The target is a DUF2714 domain-containing protein from an unclassified Mycoplasma.

Target sequence: MASKVTAHCAKCNINYTYLFGESDQLILFNIFLDEYKKSQIELFDKEKFINYFKPIFLENIQEFKEFSEEKQLELLNDNYAKILNFFFPEEIELIKKNIVMNHNIEVFPIINTNLTETERSIISVPIMKIKFLTGEEYVRQYSNNVAYVQFTPDQQFLTCPVHLDLTAQFISEEKV

Starting nanobody sequence: EVQLVESGGGLVQAGGSLRLSCVASGIDIEDHAMAWYRQPPGNERDWVATIKDFNRRYADSVKGRFTVSRDNAKNTLYLQMNSLEPEDTATYYCWDNKNEIWGQGTLVTVSS

This is the structural model for those sequences.
């Protein structure tokens, strides 16, 4: 479950929302990596993806069973396209040439610091962590000019996107 | 029909600059993970740079010298190459990860 944090910056007089953790929007990608790891099948190959996931969808998704074969294939193709669009090409290459041991994909709040103070906002991005059999780790990092949201040690304040300082006072946390 | 067409390659002396373009047609590339690859003569294709949303990623060999960008109004991907070295000599390809489509390539030759 993801955590939605609300905080108020007295300097801005604005409430900000920060999203952390396991988002429903990332479930597909976490399941894909689970199945990639378990199956030892090259699931980045379209034909292999479709052949592997079709029976899984038939067994676990009631609505999928009721669709025509043409509609079923359309949905499998759509999911495959989402997989390819989520992973960066160089990440796919890295995953293919290594053995995945563990993974975790969660949302984390960041700020694009290239934008002016009035244009900045909290952006939720997926952070992917993969541990390989070699013991090496890969962490998806976002490029230059990004500030990762921070907390004070007592967790009473978070980074305000306008000030880039710990001035947003924690109000509440809600599981979503 | 979906197509990616590269242009901007040519002969340039070491230390020079080139800007490559990749024009997409038949698809809107705004949301796509797009990449540049290069194939040096007699070698395999190597990843050069990736762009998705605001994120830009680079191979270590080109960091600080190359910049990938996108103009959504023109549906065009760019690769600005500065401080070129003879080792950058290759055919450069545009790649759309979502549709698994390559362009036809544009040759860059860097002379010493």
């Amino acid at each position: 479950m993801a955590s939605k944090v609300t905080a108020h910056c007295a300097k801005c007089n604005i409430n900000y929302t920060y999203l952390f953790g396991e988002s429903d929007q990332l479930i597909l990608f976490n399941i894909f990596l689970d199945e990639y790891k378990k199956s030892q099948i090259e699931l980045f190959d379209k034909e292999k993806f479709i052949n592997y996931f079709k029976p899984i969808f038939l067994e676990n998704i009631q609505e999928f069973k009721e669709f025509s074969e043409e509609k079923q294939l359309e949905l499998l193709n759509d999911n495959y396209a989402k997989i390819l669009n989520f992973f960066f090409p160089e990440e796919i290459e890295l995953i293919k040439k290594n053995i995945v041991m563990n993974h975790n994909i969660e949302v984390f709040p960041i700020i694009n610091t290239n934008l002016t103070e009035t244009e900045r906002s909290i952006i939720s991005v997926p952070i992917m962590k993969i541990k390989f059999l070699t013991g090496e780790e890969y962490v998806r990092q976002y490029s230059n000019n990004v500030a990762y949201v921070q907390f004070t040690p007592d967790q009473q304040f978070l980074t305000c996107p306008v000030h880039l300082d710990l001035t947003a006072q924690f109000i509440s946390e809600e599981k979503v | 029909e979906v197509q990616l067409v590269e242009s901007g390659g040519g002969l340039v002396q070491a230390g020079g600059s080139l800007r490559l373009s990749c024009v997409a047609s038949g698809i809107d590339i705004e949301d796509h993970a797009m990449a540049w690859y290069r194939q040096p003569p007699g070698n395999e294709r190597d990843w050069v740079a990736t762009i998705k949303d605001f994120n830009r990623r680079y191979a270590d060999s080109v960091k600080g010298r190359f910049t990938v960008s996108r103009d959504n109004a023109k549906n065009t991907l760019y690769l600005q190459m500065n401080s070129l070295e003879p080792e950058d000599t290759a055919t450069y390809y545009c790649w759309d990860n979502k549709n698994e489509i390559w362009g036809q390539g544009t040759l860059v030759t860097v002379s010493s």

Every structure and binding outcome here is a computed prediction, not a measurement.

## Trial 1: R57L

R57, in the binder's CDR2, rests against target F88, forms a salt bridge with E90, and hydrogen-bonds to Y138 and the backbone of Q141. Is R57L likely to harm binding?

Result: Yes, the predicted harm is large, and the starting design stays. The variant cannot be placed reliably on the target. Leucine can make none of arginine's polar contacts, which may explain the loss, though this trial cannot tell us which of them matters.

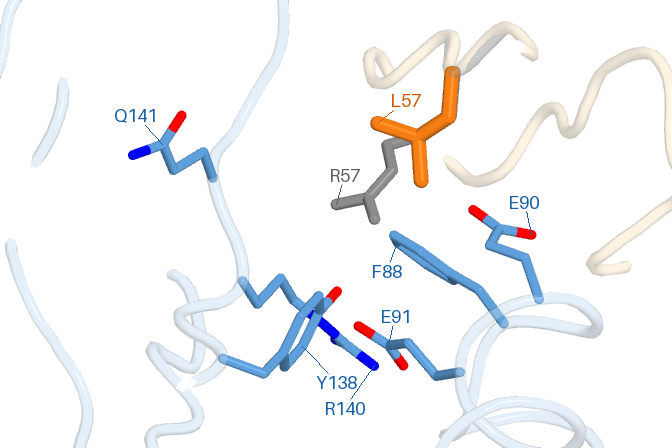
R57L overlaid on the earlier pose, with the old side chain gray, the new one orange, and target residues including F88, E90 and Y138 blue. Each close-up shows one of several predicted models, with close polar atoms joined by dashes; the text goes by what most predictions agree on, which may be fewer bonds.

## Trial 2: F54L

The ring of F54, also in CDR2, lies on a hydrophobic patch made of target I110, V125, Y142 and V146. How does F54L look for binding?

Result: Poor; predicted binding weakens, and F54 stays. Leucine touches only target N112, and binder N55 loses its hydrogen bond to the backbone of target S143. Although hydrophobic, leucine probably lacks the reach and flat face needed to cover the patch.

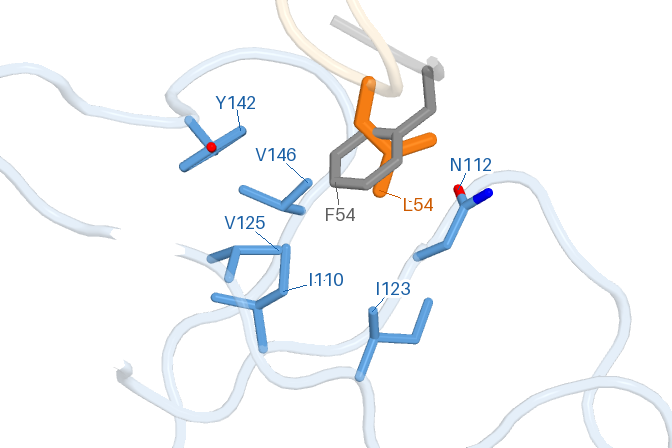
F54L beside target I110, N112, V125, Y142 and V146.

## Trial 3: F54S

Take the same binder ring, still against target I110, V125, Y142 and V146. With F54S, would the binder hold the target more firmly?

Result: No, it is predicted to hold far less firmly, and the swap is dropped. No trustworthy bound structure emerges. A small, polar serine would presumably leave most of the hydrophobic patch uncovered.

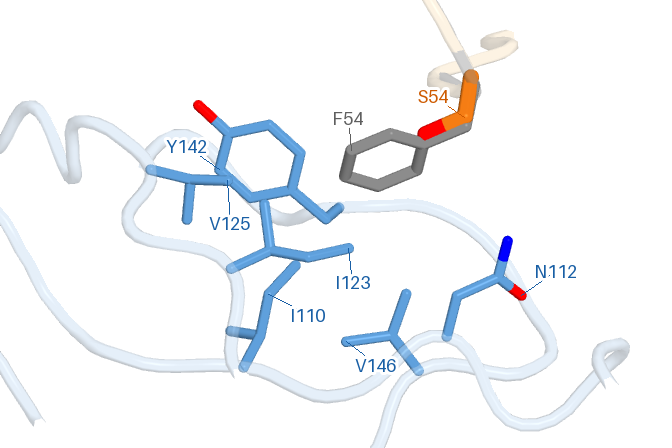
F54S overlaid on the earlier pose, with target I110, V125, Y142 and V146.

## Trial 4: A35F

In the binder's CDR1, A35 touches target P89, a proline in a helix. Is A35F likely to harm binding?

Result: Yes, predicted binding falls sharply, so alanine stays. The variant's position on the target is uncertain, leaving no new contacts to read. A plausible reason is crowding, since a space that accepts a methyl group may have no room for a phenyl ring.

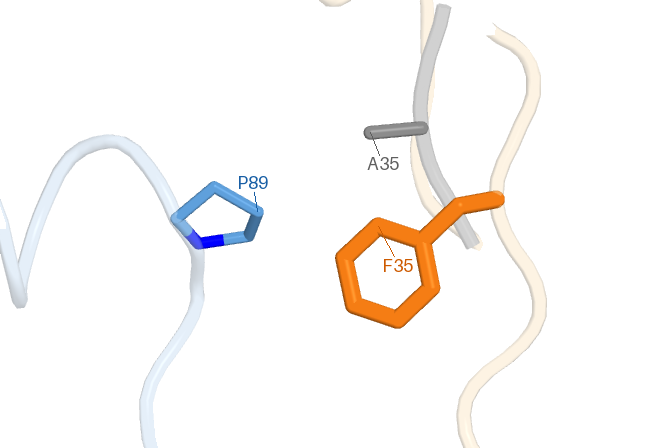
A35F beside target P89.

## Trial 5: T50V

T50, in the binder's CDR2, sits against target F88 and P89 and hydrogen-bonds to E90. How does T50V look for binding?

Result: Very poor; modelled binding deteriorates greatly, and T50 stays. There is no dependable structure of this complex. Valine has nearly the shape of threonine but carries a methyl in place of the hydroxyl, so the likely cost is the hydrogen bond to target E90.

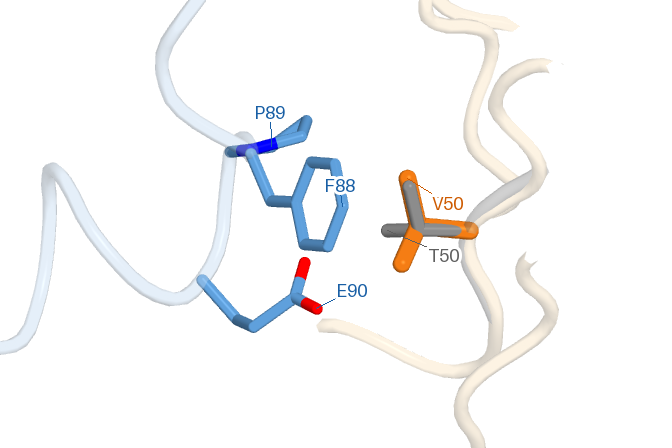
T50V overlaid on the earlier pose, with target F88, P89 and E90.

## Trial 6: R57N

Recall that binder R57 pairs with the charge of target E90 and also contacts F88, Y138 and the Q141 backbone. Would R57N give the binder a firmer hold?

Result: Yes, the predicted hold is firmer, and the R57N variant becomes the best design so far. Asparagine hydrogen-bonds to target E90 and gives up arginine's other contacts, so the salt bridge appears dispensable. Set beside the similarly sized leucine, it suggests that what matters is a polar partner for E90. The contacts do not explain why it outperforms arginine.

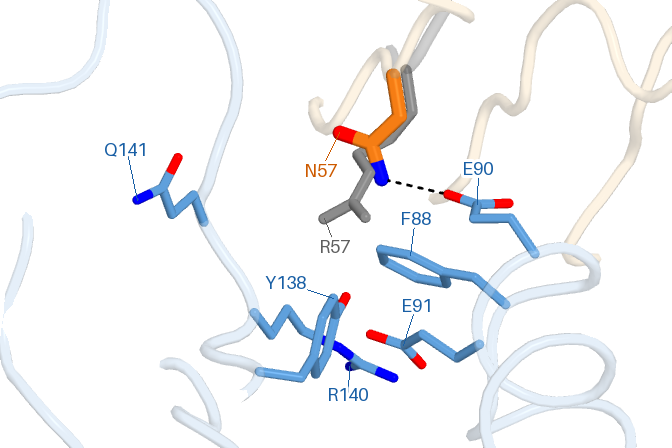
R57N with target F88, E90, Y138 and Q141.

## Trial 7: F54Y

With R57N in place, binder F54 lies against target I110 and I123, and its backbone hydrogen-bonds to target S143. Is F54Y likely to harm binding?

Result: No, it is predicted to be about neutral, and the best design so far keeps F54. Tyrosine preserves those contacts and adds target N112, while binder A35 loses touch with target P89. The aromatic ring seems to do the work, with the hydroxyl tolerated but bringing no net gain.

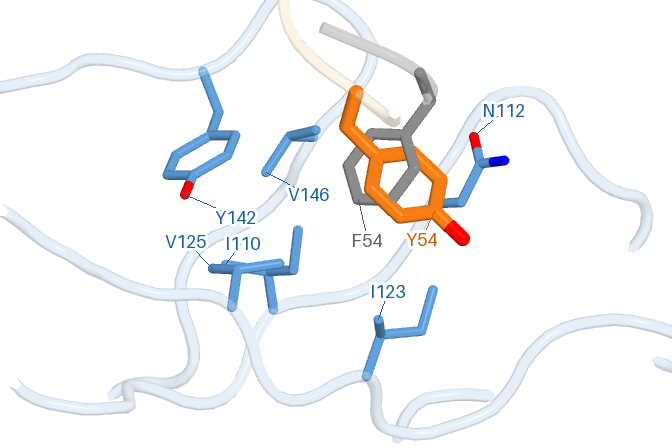
F54Y among target residues including I110, N112 and I123.

## Trial 8: T50V alongside N57

In the R57N design, binder T50 touches target F88 and E90 and still hydrogen-bonds to E90. How does T50V look in this setting?

Result: Very poor again; predicted binding drops steeply, and the swap is discarded. As before, the binder finds no reliable placement. The threonine hydroxyl appears to be needed whether arginine or asparagine shares target E90 with it.

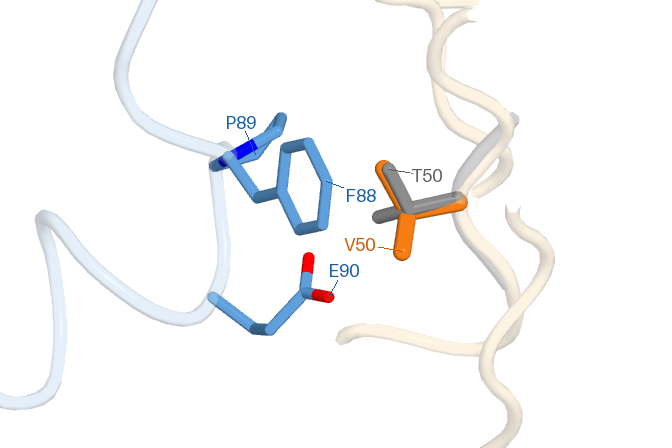
T50V overlaid on the earlier design's pose, near target F88, P89 and E90.

## Trial 9: F54K

Binder F54 meets target I110 and I123 with its side chain and target S143 with its backbone. Would the binder grip more firmly with F54K?

Result: No, the expected grip is far weaker, and F54 remains. The bound arrangement is too uncertain to interpret. Lysine has a long hydrocarbon stem, but it offers no ring and would probably bring a charge onto a largely nonpolar surface.

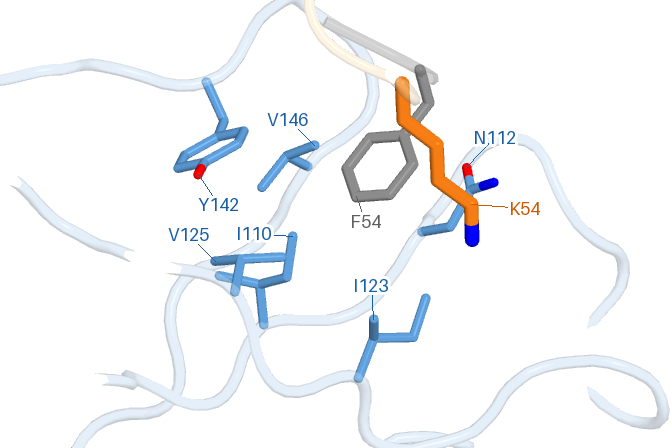
F54K overlaid on the earlier pose, with target I110, I123, V125 and Y142.

## Trial 10: N55L

N55, in the binder's CDR2, leans on target F88 and Y142 and hydrogen-bonds to the backbone of Q141 and S143. Is N55L likely to harm binding?

Result: Yes, the computed loss is large, so N55 is kept. Leucine retains only the contact with target Y142, and binder T50 no longer presses against target E90. The asparagine amide probably fastens CDR2 to the backbone of this target loop, which a hydrocarbon side chain cannot do.

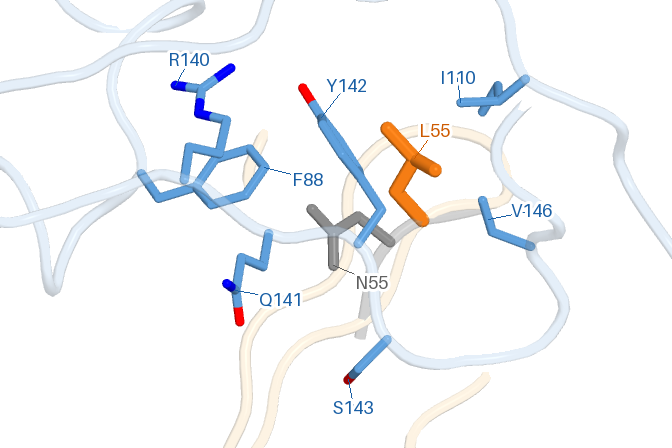
N55L with target F88, Q141, Y142 and S143.

## Trial 11: K98L

In the binder's CDR3, K98 lies along a target helix, touching A81 and N85. How does K98L look for binding?

Result: Unremarkable, with predicted binding about unchanged, and K98 stays. Leucine touches target A81 but not N85, and binder A33 loses its backbone hydrogen bond to N85. Lysine's charge seems unnecessary here, perhaps because its hydrocarbon stem supplies the useful contact.

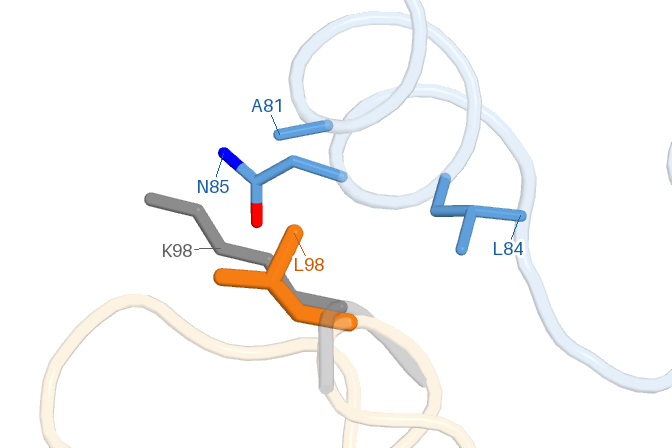
K98L beside target A81, L84 and N85.

## Trial 12: R56K

R56, in the binder's CDR2, only grazes target S143. Would R56K, which preserves the positive charge, make the binder hold more firmly?

Result: No, the modelled hold is less firm, and R56 is retained. Lysine makes no consistent contact with the target. With so little contact to lose, the interface does not really explain this result.

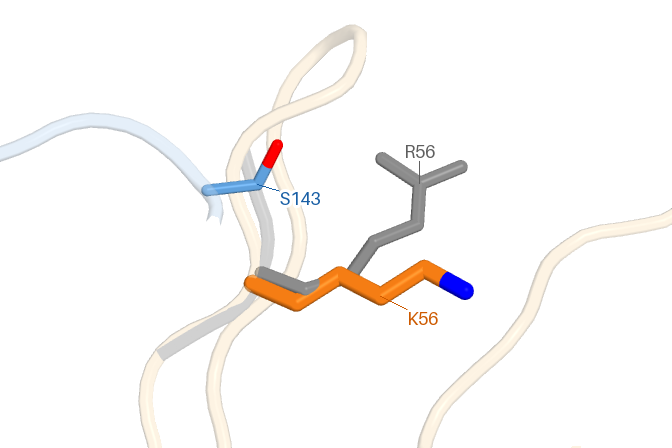
R56K beside target S143.

## Trial 13: A33I

A33, in the binder's CDR1, meets the target only through a hydrogen bond from its backbone to N85. Is A33I likely to harm binding?

Result: No, it is predicted to help greatly, and A33I+R57N becomes the best design so far. Isoleucine keeps the backbone bond and nestles against target N85, F86 and F88. Binder F54 gains contact with target Y142, while binder A35 and Y37 lose target P89, and binder T50 stops pressing against target E90. The branched side chain probably fills hydrophobic space that alanine leaves empty, outweighing those losses.

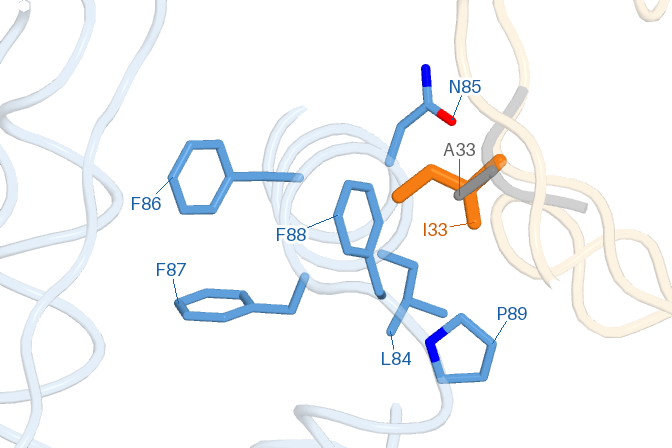
A33I with target N85, F86, F88 and P89.

## Trial 14: F54D

In the A33I+R57N design, binder F54 covers target I110, V125, Y142 and V146. How does F54D look for binding?

Result: Very poor; computed binding is far weaker, and F54 stays. No convincing bound structure is found. Aspartate is short and charged, so it would likely cover little of the patch and be costly to strip of water.

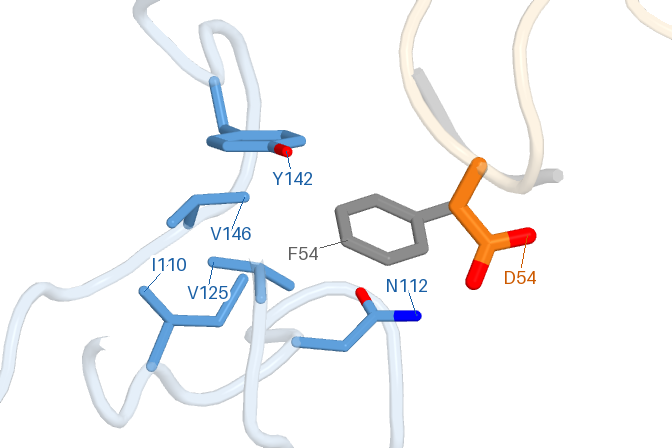
F54D overlaid on the earlier pose, with target I110, V125, Y142 and V146.

## Trial 15: K98F

Binder K98 still rests against target A81 and N85. With K98F, would the binder hold on more firmly?

Result: No, it is expected to hold less firmly, and lysine stays. Phenylalanine touches the same target residues, and binder I33 gains contact with target P89, so the contacts do not account for the decline. Since leucine is tolerated in the earlier design, a rigid ring may simply fit this helix less well than an aliphatic chain.

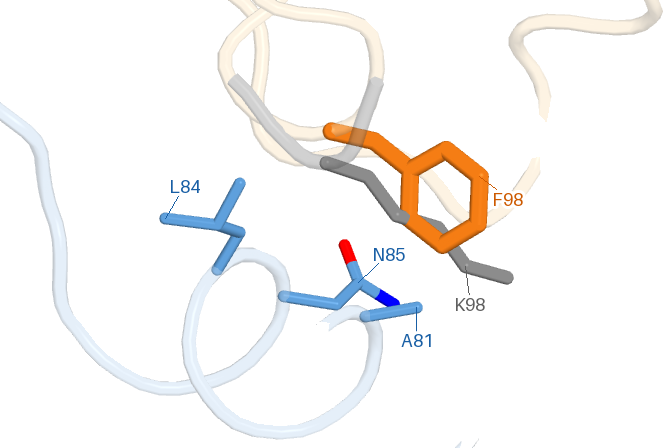
K98F beside target A81, L84 and N85.

## What the target wants

The best design overall is A33I+R57N, predicted to bind far better than the start and with a confidently modelled interface.

Final sequence: EVQLVESGGGLVQAGGSLRLSCVASGIDIEDHIMAWYRQPPGNERDWVATIKDFNRNYADSVKGRFTVSRDNAKNTLYLQMNSLEPEDTATYYCWDNKNEIWGQGTLVTVSS

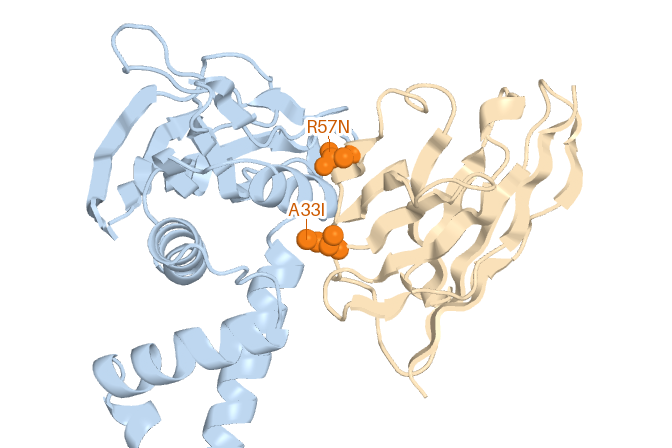
The whole final complex, with the target pale blue, the binder pale orange, and the side chains changed by A33I+R57N as orange spheres.

The predictions favor hydrophobic contact in two places. Isoleucine at binder position 33 fits against target N85, F86 and F88. An aromatic ring at binder position 54, phenylalanine or tyrosine, covers the patch around target I110, where leucine does worse and serine, lysine and aspartate do far worse.

They also favor keeping the polar partners in CDR2: binder T50 and N57 for target E90, and binder N55 for the target loop from Q141 to S143, although in the final model N55 touches only Y142. Every hydrophobic swap tried at these positions brings a large predicted loss.

Binder D31, W47, K52, N97 and E100 also contact the target stretch from Y80 to E90, but their importance is untested. Elsewhere on the binder, the predictions favor arginine over lysine at 56, alanine at 35 and either lysine or leucine at 98, and they argue against a bulky phenylalanine at both 35 and 98.